The surface this nanobody covered was largely helical, with some strand and loop alongside, and it mixed exposed hydrophobic side chains with charged ones. It belonged to a response regulator receiver protein from Acidocella. Nothing was tested at the bench: all structures and effects on binding here are model predictions.

Target sequence: MAESRPLVLVHSDEEPVGQALRFALALEGVEVGLCASGSALLARRDLSLAVCLVLRHAPPQLDGCALAALVRQAGVAARVLLLAPSLSPQMQAQARAAGVWLVLETPVQGDVLVETIVACVPGRRDYVESLKEQTG

Starting nanobody: QVQLQESGGGLVQPGGSLRLSCAASGTDDVLILMGWYRQAPGKERELVASISFLGKTKYAESVEGRFTISRDNVKNTLYLQMNSLKPEDTAMYYCRDNILRSWGQGTQVTVSS

In silico complex, binder last:
């Protein structure tokens, strides 16, 4: 783990947006796998290696909570970040029941998404704190 | 669910300094995007400063150069160093988790000669 870049899988159906995200996260030492659909994400051979999954929730067309539940059933340990239309108590309760780590309300600014994904990676809290003392 | 508690407010003379703290509890994870807001009597609550997980900051024009936001990600604590205070900085100051949209209870800052 110390030498390999952490893997994050992202459900993204807009190729330029996904590539911009991949580039930004590469600067933070994070490898990104882009998935065009929930099915594509579940079919990835490296799914169990991911430390974070970024899922979209846009009912009725995209049920990100159902996808999160399927990921949990598959025994995948990755933290799930859900991009959802609201932060209502009902949305947050539904997401938590599905095993979601954190909900972001769409539309999400790109820098907020990058920051949140990096924070999702285990061990980054301590690393970022030490950088703050150097640059601060 | 996160609980935020501000402290460090008080009465200070113009030109003086204060350091506000915001302790976060009730979360078992990382605070991502945090902010200080203020509200003077009869005014709307306004952003004073924000800081991201990676340390990127934004400041209201009225406080830039005088205020410094910082955070300790290990202690889950947010700080606001306020220098060169002016009477117009008098307000209730609030800590906010901008991801979870959670507010603290506020701490009063009064700048008066």
């Amino acid at each position: 783990m110390a030498e390999s870049r952490p893997l994050v899988l992202v459900h993204s159906d807009e190729e330029p947006v996904g590539q911009a995200l991949r580039f930004a996260l590469a600067l933070e030492g994070v490898e990104v796998g882009l998935c065009a659909s929930g099915s594509a994400l579940l079919a990835r051979r490296d799914l169990s290696l991911a430390v974070c999954l970024v899922l979209r929730h846009a009912p009725p067309q995209l049920d990100g909570c159902a996808l999160a539940a399927l990921v949990r059933q598959a025994g995948v340990a990755a933290r799930v970040l859900l991009l959802a239309p609201s932060l209502s108590p009902q949305m947050q309760a539904q997401a938590r029941a599905a095993g979601v780590w954190l909900v972001l309300e769409t539309p999400v600014q790109g820098d907020v998404l990058v920051e949140t994904i990096v924070a999702c990676v285990p061990g980054r809290r301590d690393y970022v704190e030490s950088l703050k003392e150097q640059t601060g | 669910q996160v609980q935020l508690q501000e402290s460090g407010g008080g009465l200070v003379q113009p030109g003086g300094s204060l350091r506000l703290s915001c302790a976060a509890s009730g979360t078992d994870d990382v605070l991502i995007l945090m902010g200080w807001y203020r509200q003077a009597p009869g005014k709307e609550r306004e952003l004073v400063a924000s800081i991201s997980f990676l340390g990127k900051t934004k400041y209201a024009e009225s406080v830039e150069g005088r205020f410094t936001i910082s955070r300790d990600n290990v202690k889950n604590t947010l700080y606001l160093q306020m220098n060169s205070l002016k009477p117009e900085d008098t307000a209730m100051y609030y800590c906010r988790d901008n991801i979870l949209r959670s507010w603290g209870q506020g701490t009063q800052v009064t700048v008066s000669s």

Numbering runs sequentially along each chain, with no antibody scheme. At the start, CDR2 sat on the target's Glu115 and Val128, CDR1 touched Trp101, Thr116 and Arg125, and CDR3 reached Leu87, Leu102, Leu104 and Glu105. Framework residues lay against the target's Arg125, Glu129 and Lys132. Each design was built on, and compared with, the best one so far, which I call the incumbent.

With G55F, the binder was predicted to rank above the starting design. Its Gly55, in CDR2, had made no lasting contact, whereas the phenylalanine lay against the target's Val128 and Lys132. A few contacts faded elsewhere, but covering the valine and the lysine's hydrocarbon stem probably outweighed them. This became the incumbent.

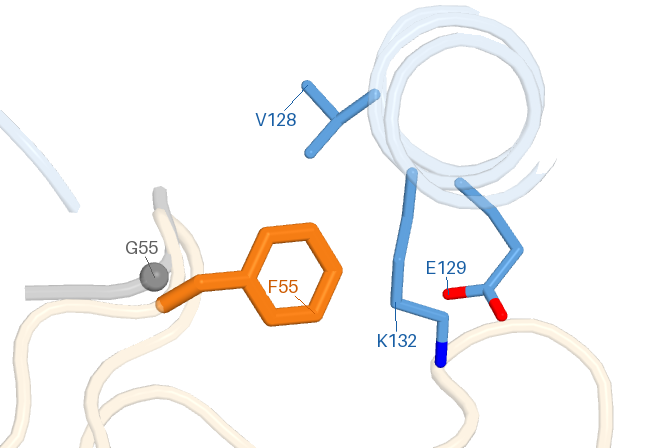
G55F beside the target's Val128, Glu129 and Lys132, with the old side chain in gray, the new one in orange and target residues in blue. Dashes in these pictures mark polar contacts in a single prediction; the text counts only contacts that most of the models share.

In the I99M variant, modelled binding was far weaker than in the incumbent. The binder's Ile99, in CDR3, had rested on the target's Leu104, and with methionine no reliable pose emerged. Both are hydrophobic, so isoleucine's stiffer, branched shape may have mattered.

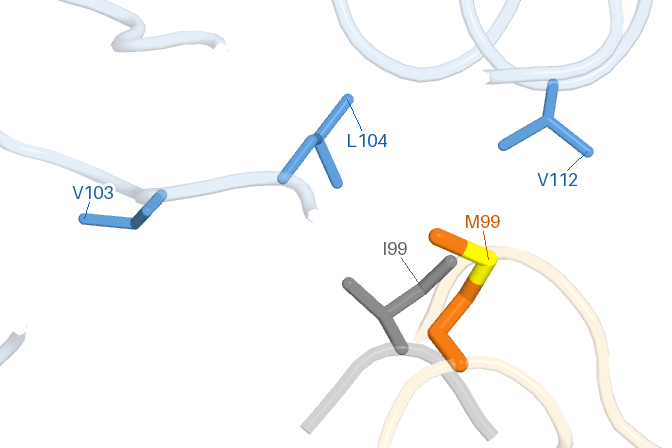
I99M near the target's Val103, Leu104 and Val112.

After D28N+I32L+S52T+I99G, the binder showed a large loss in predicted affinity. It could not be placed with confidence. The original residues had hydrogen-bonded to the target's Arg125 (Asp28) and Glu115 (Ser52), and packed against Glu115 and Thr116 (Ile32) and Leu104 (Ile99). Removing the side chain at 99 was one suspect among several.

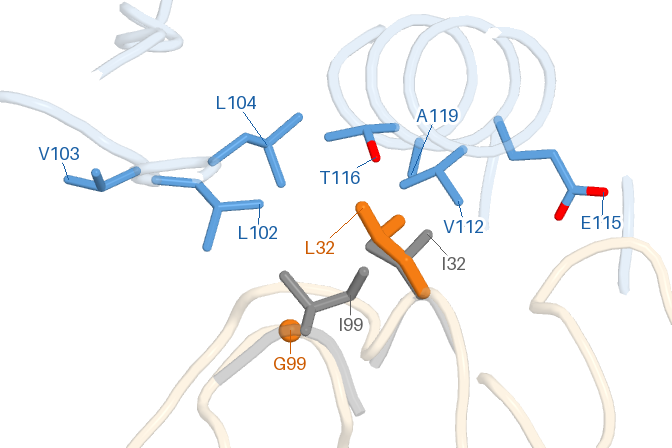
I32L and I99G, laid onto the earlier pose, near the target's Leu104, Glu115 and Thr116.

The F53Y substitution left computed affinity about where it was. Like phenylalanine, this CDR2 tyrosine covered the target's Val118, Ala119 and Val128 and hydrogen-bonded to Glu115 through its backbone, though contact with Arg125 lapsed. The shared ring seemed to do the work, and the incumbent kept Phe53.

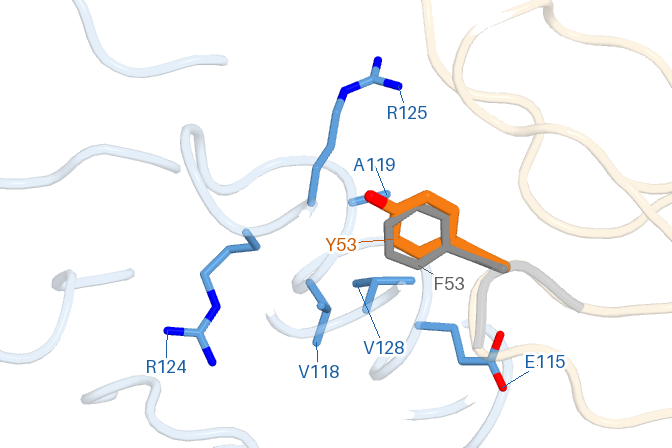
F53Y among the target's Glu115, Val118, Ala119, Arg125 and Val128.

Let's talk about L100R. It was predicted to help binding. The binder's Leu100, in CDR3, had only grazed the target's Leu102, while arginine settled against it. No salt bridge appeared, so the benefit may have come from the longer side chain's reach. Arg100 was carried forward.

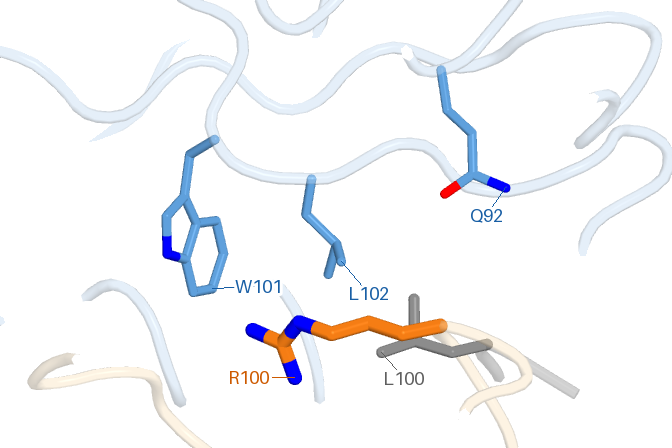
L100R near the target's Gln92, Trp101 and Leu102.

The binder bearing F55Y underperformed the incumbent in the model. Tyrosine kept the packing on the target's Val128 and Lys132 and added a hydrogen bond to Glu129, but the binder's Lys56 lost its salt bridge to Glu115. The new bond may not have repaid that loss.

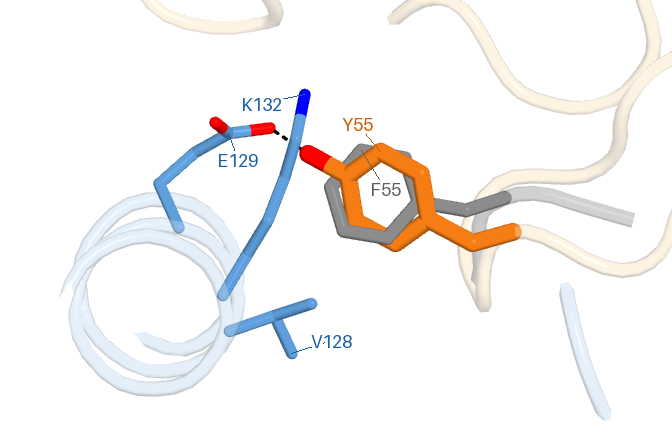
F55Y beside the target's Val128, Glu129 and Lys132.

With D29N+S52R+F55I+R100L, the binder likely ranked far below the incumbent. No trustworthy pose was found. Asp29 had contributed little contact, but the set also replaced Phe55 and Arg100, both earlier gains, and put bulky arginine where little Ser52 had hydrogen-bonded to the target's Glu115. The blame could not be divided.

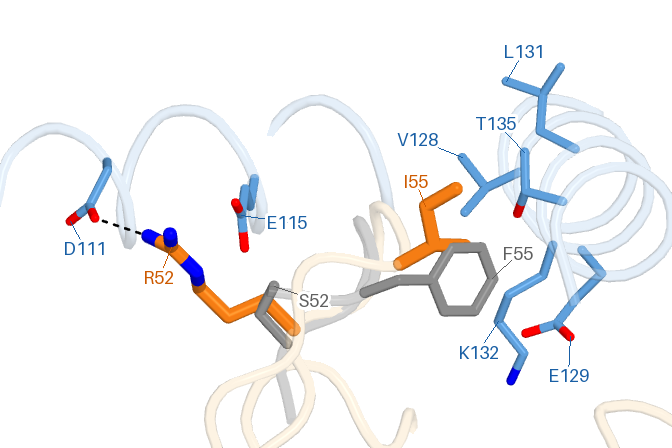
F55I and S52R near the target's Glu115, Val128 and Lys132.

In the L54F variant, predicted binding was about as strong as in the incumbent. This CDR2 position kept its backbone hydrogen bond to the target's Glu115 and its packing on Glu115 and Val128, and the ring also reached Glu28 and Val118. The wider contact brought no clear benefit, so Leu54 stayed.

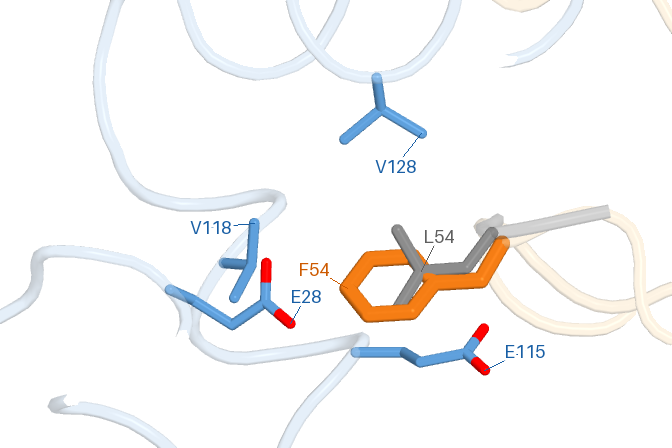
L54F among the target's Glu28, Glu115, Val118 and Val128.

After D29F+L54F+K56R+R101K, the binder showed a gain in predicted affinity. Phe54 again reached the target's Glu28 and Val118, while Phe29 only brushed Arg125. Arg56 and Lys101 preserved the salt bridges to Glu115 and Glu105, respectively. Nearby, the binder's Asp28 gained a salt bridge to Arg79 and a backbone hydrogen bond to Trp101. L54F alone had been neutral, so the gain presumably needed something else in the set. All four entered the incumbent.

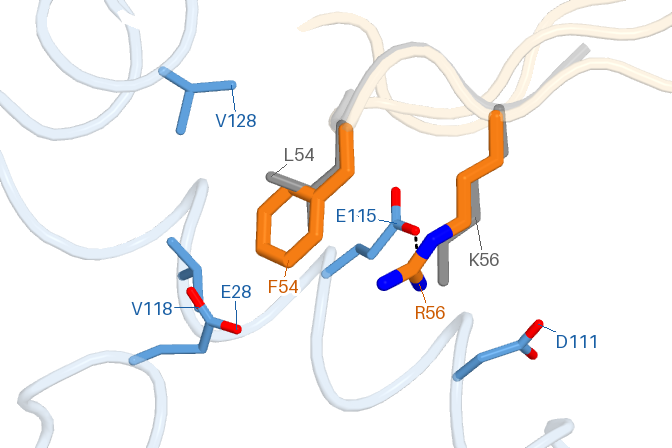
L54F and K56R near the target's Glu28, Asp111, Glu115 and Val118.

The F54L+R56P+I99V+R100K combination severely compromised modelled affinity. It gave no dependable pose. Proline could not replace Arg56's salt bridge to the target's Glu115, and shorter residues took over from Phe54 on Val118 and Val128, and from Ile99 and Arg100 on the Leu102 and Leu104 patch. Any of these could have contributed.

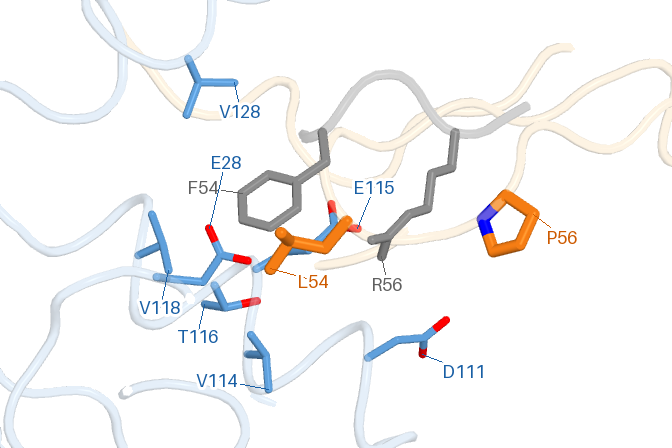
F54L and R56P, laid onto the earlier pose, near the target's Glu28, Glu115 and Val128.

Then there was S52T, which made little difference to predicted binding. Threonine kept the hydroxyl and the hydrogen bond to the target's Glu115, suggesting that this substitution alone had not sunk the earlier set containing it. The incumbent retained Ser52.

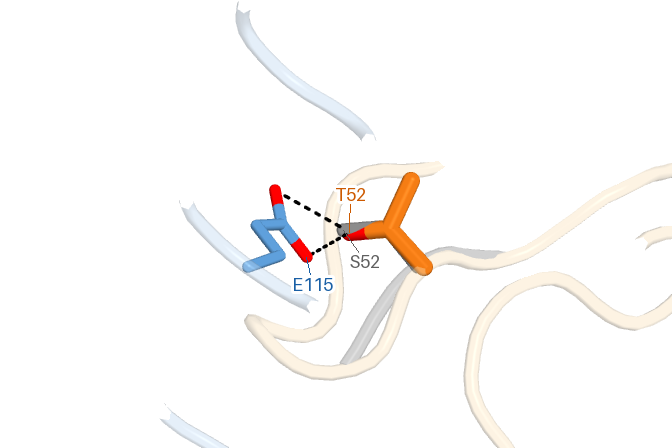
S52T beside the target's Glu115.

The binder bearing F53G fell far short of the incumbent in the model. Glycine kept the backbone hydrogen bond to the target's Glu115 but gave up all the ring's packing, including that on Val118, Ala119 and Val128. The neighboring Phe54 also lost its backbone bond to Glu115. The ring apparently both covered the hydrophobic patch and steadied the loop.

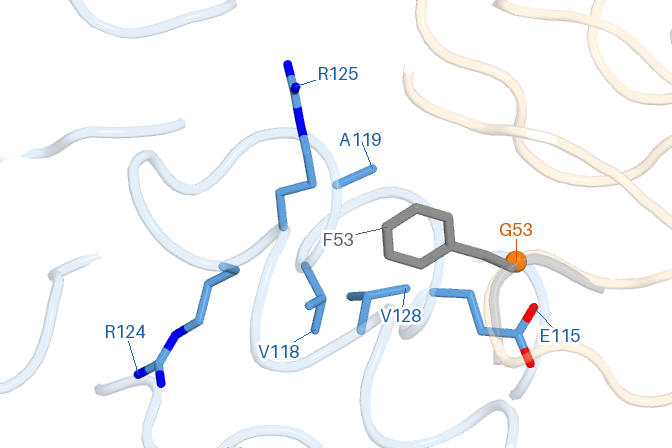
F53G among the target's Glu115, Val118, Ala119, Arg125 and Val128.

With F54L+F55G+N98R+K101R, the binder was expected to rank far below the incumbent. Of the target residues Phe54 had touched, Leu54 held only Glu115, and Gly55 abandoned Val128, Glu129 and Lys132. Arg98, like the asparagine, made no stable contact, and Arg101 kept the Glu105 salt bridge. Lost CDR2 packing was the likeliest cause, though it was not isolated.

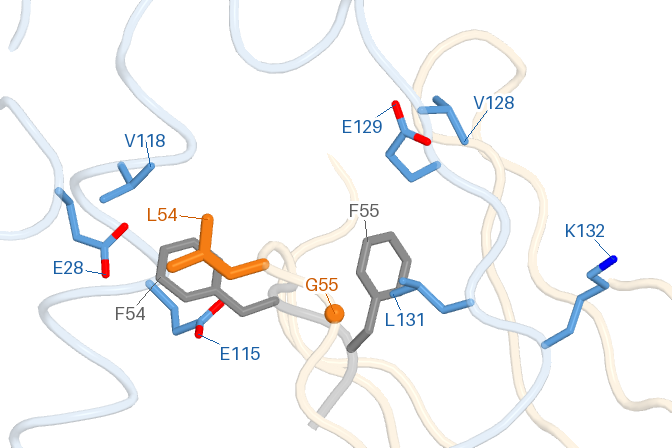
F54L and F55G near the target's Glu115, Val118, Val128 and Lys132.

In the V30P+F54R+F55G+K101R variant, computed binding was much weaker than in the incumbent. Arg54 formed salt bridges with the target's Glu28 and Glu115 but left Val118 and Val128, and Gly55 again touched nothing steadily. Pro30 kept valine's contacts with Trp101 and Ala119, and Arg101 still paired with Glu105, while the binder's Asp28 lost Arg79. The new charge pairs seemingly could not offset these losses.

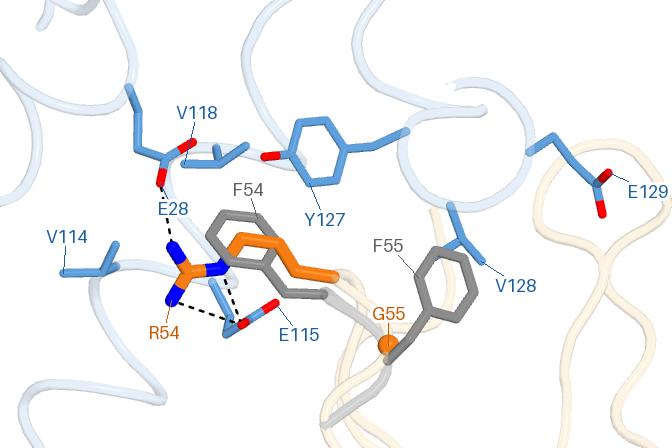
F54R and F55G near the target's Glu28, Glu115, Tyr127 and Val128.

After F29W+V30I+F53W+F54K, predicted affinity dropped steeply. No credible pose remained to inspect. The set enlarged two CDR1 residues, including Val30 against the target's Trp101 and Ala119, and replaced both rings covering Val118 and Val128. Crowding or a poorly accommodated charge were possible explanations.

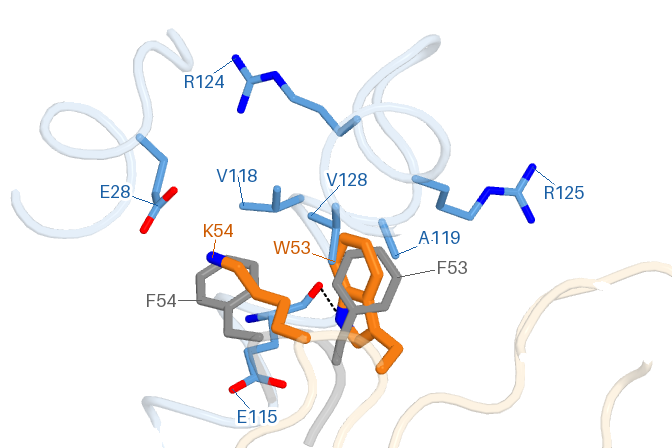
F53W and F54K near the target's Glu115, Val118, Ala119 and Val128.

The F55P substitution compromised predicted affinity. Proline gave up the ring's contacts with the target's Val128, Glu129 and Lys132 and only skimmed Tyr127. The pose shifted, and the binder's Phe53 and Phe54 both came off Val128, perhaps because proline constrained the loop's backbone.

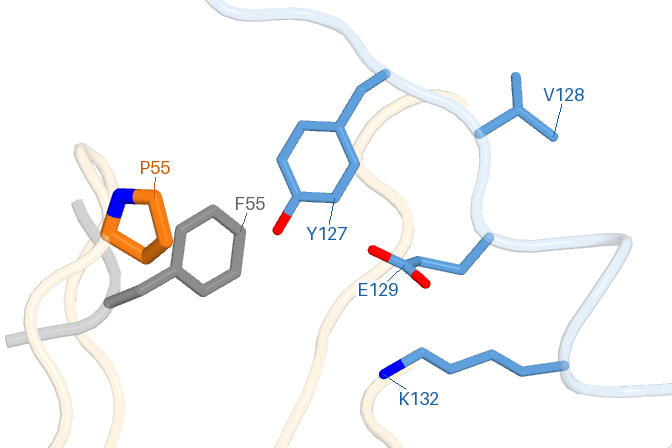
F55P near the target's Tyr127, Val128, Glu129 and Lys132.

As for F54W, it hurt modelled binding badly. Phenylalanine had fitted among the target's Glu28, Glu115, Val118 and Val128, but tryptophan yielded no convincing pose. Since leucine and phenylalanine had both been tolerated, the double ring was probably too large.

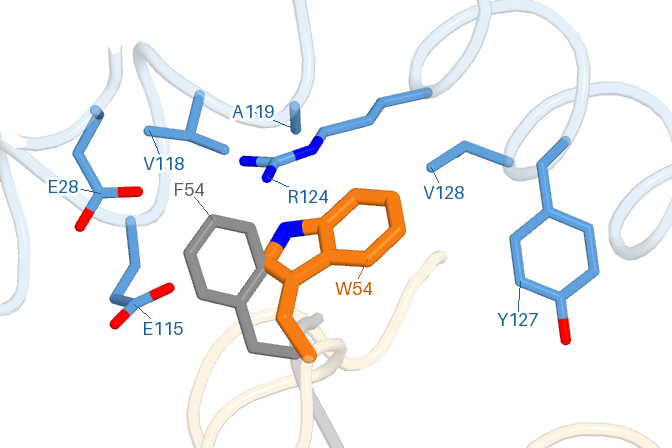
F54W among the target's Glu28, Glu115, Val118 and Val128.

The binder bearing F53Y, now made on the incumbent with Phe54 and Arg56, outperformed it in the model. Tyrosine kept the backbone bond to the target's Glu115 and the packing on Glu115, Val118, Ala119 and Val128, but not on Arg125. Some framework contacts disappeared, including an unfavorable approach of the binder's Asp72 to the target's Glu129. That relief may have helped, but the contacts did not clearly explain why a previously neutral substitution now paid. Tyr53 was kept.

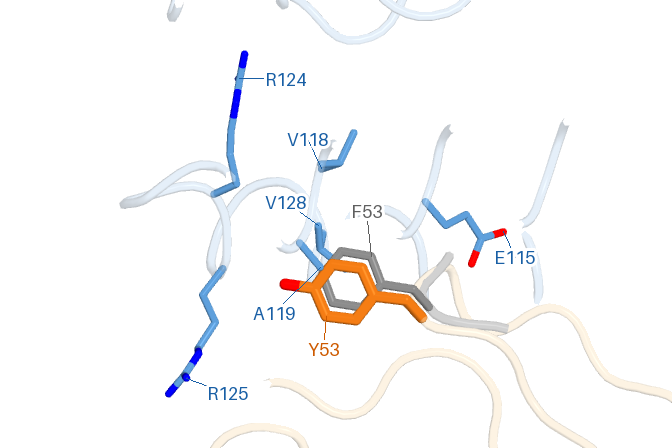
F53Y among the target's Glu115, Val118, Ala119, Arg125 and Val128.

That design, D29F+F53Y+L54F+G55F+K56R+L100R+R101K relative to the start, was the best overall. It had a confidently modelled interface and was predicted to bind far better than the starting nanobody.

Final sequence: QVQLQESGGGLVQPGGSLRLSCAASGTDFVLILMGWYRQAPGKERELVASISYFFRTKYAESVEGRFTISRDNVKNTLYLQMNSLKPEDTAMYYCRDNIRKSWGQGTQVTVSS

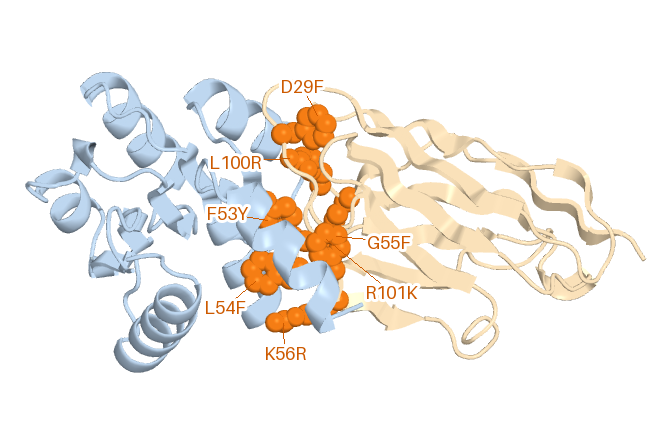
The whole final complex, with the target in pale blue, the binder in pale orange and side chains that differ from the start as orange spheres.

So what did this target want? Above all, the predictions favored CDR2 side chains covering its Val118, Ala119, Val128 and the stem of Lys132: tyrosine or phenylalanine at binder position 53, phenylalanine or leucine at 54, and phenylalanine at 55. They also favored surrounding the target's Glu115 with a small hydroxyl residue at 52, backbone hydrogen bonds from 53 and 54, and a positive charge at 56.

In CDR3, the predictions favored isoleucine at 99 and arginine at 100 on the target's Leu102 and Leu104, with lysine or arginine at 101 facing Glu105. The best design also kept the binder's Asp28 paired with the target's Arg79, though that contact's value was never isolated.

The predictions argued against glycine at 53, tryptophan at 54, glycine, proline or tyrosine at 55, and methionine at 99. Charged residues at 54 looked unpromising too, but appeared only alongside other substitutions. Extra hydrogen bonds or salt bridges did not rescue modelled binding when established contacts were lost.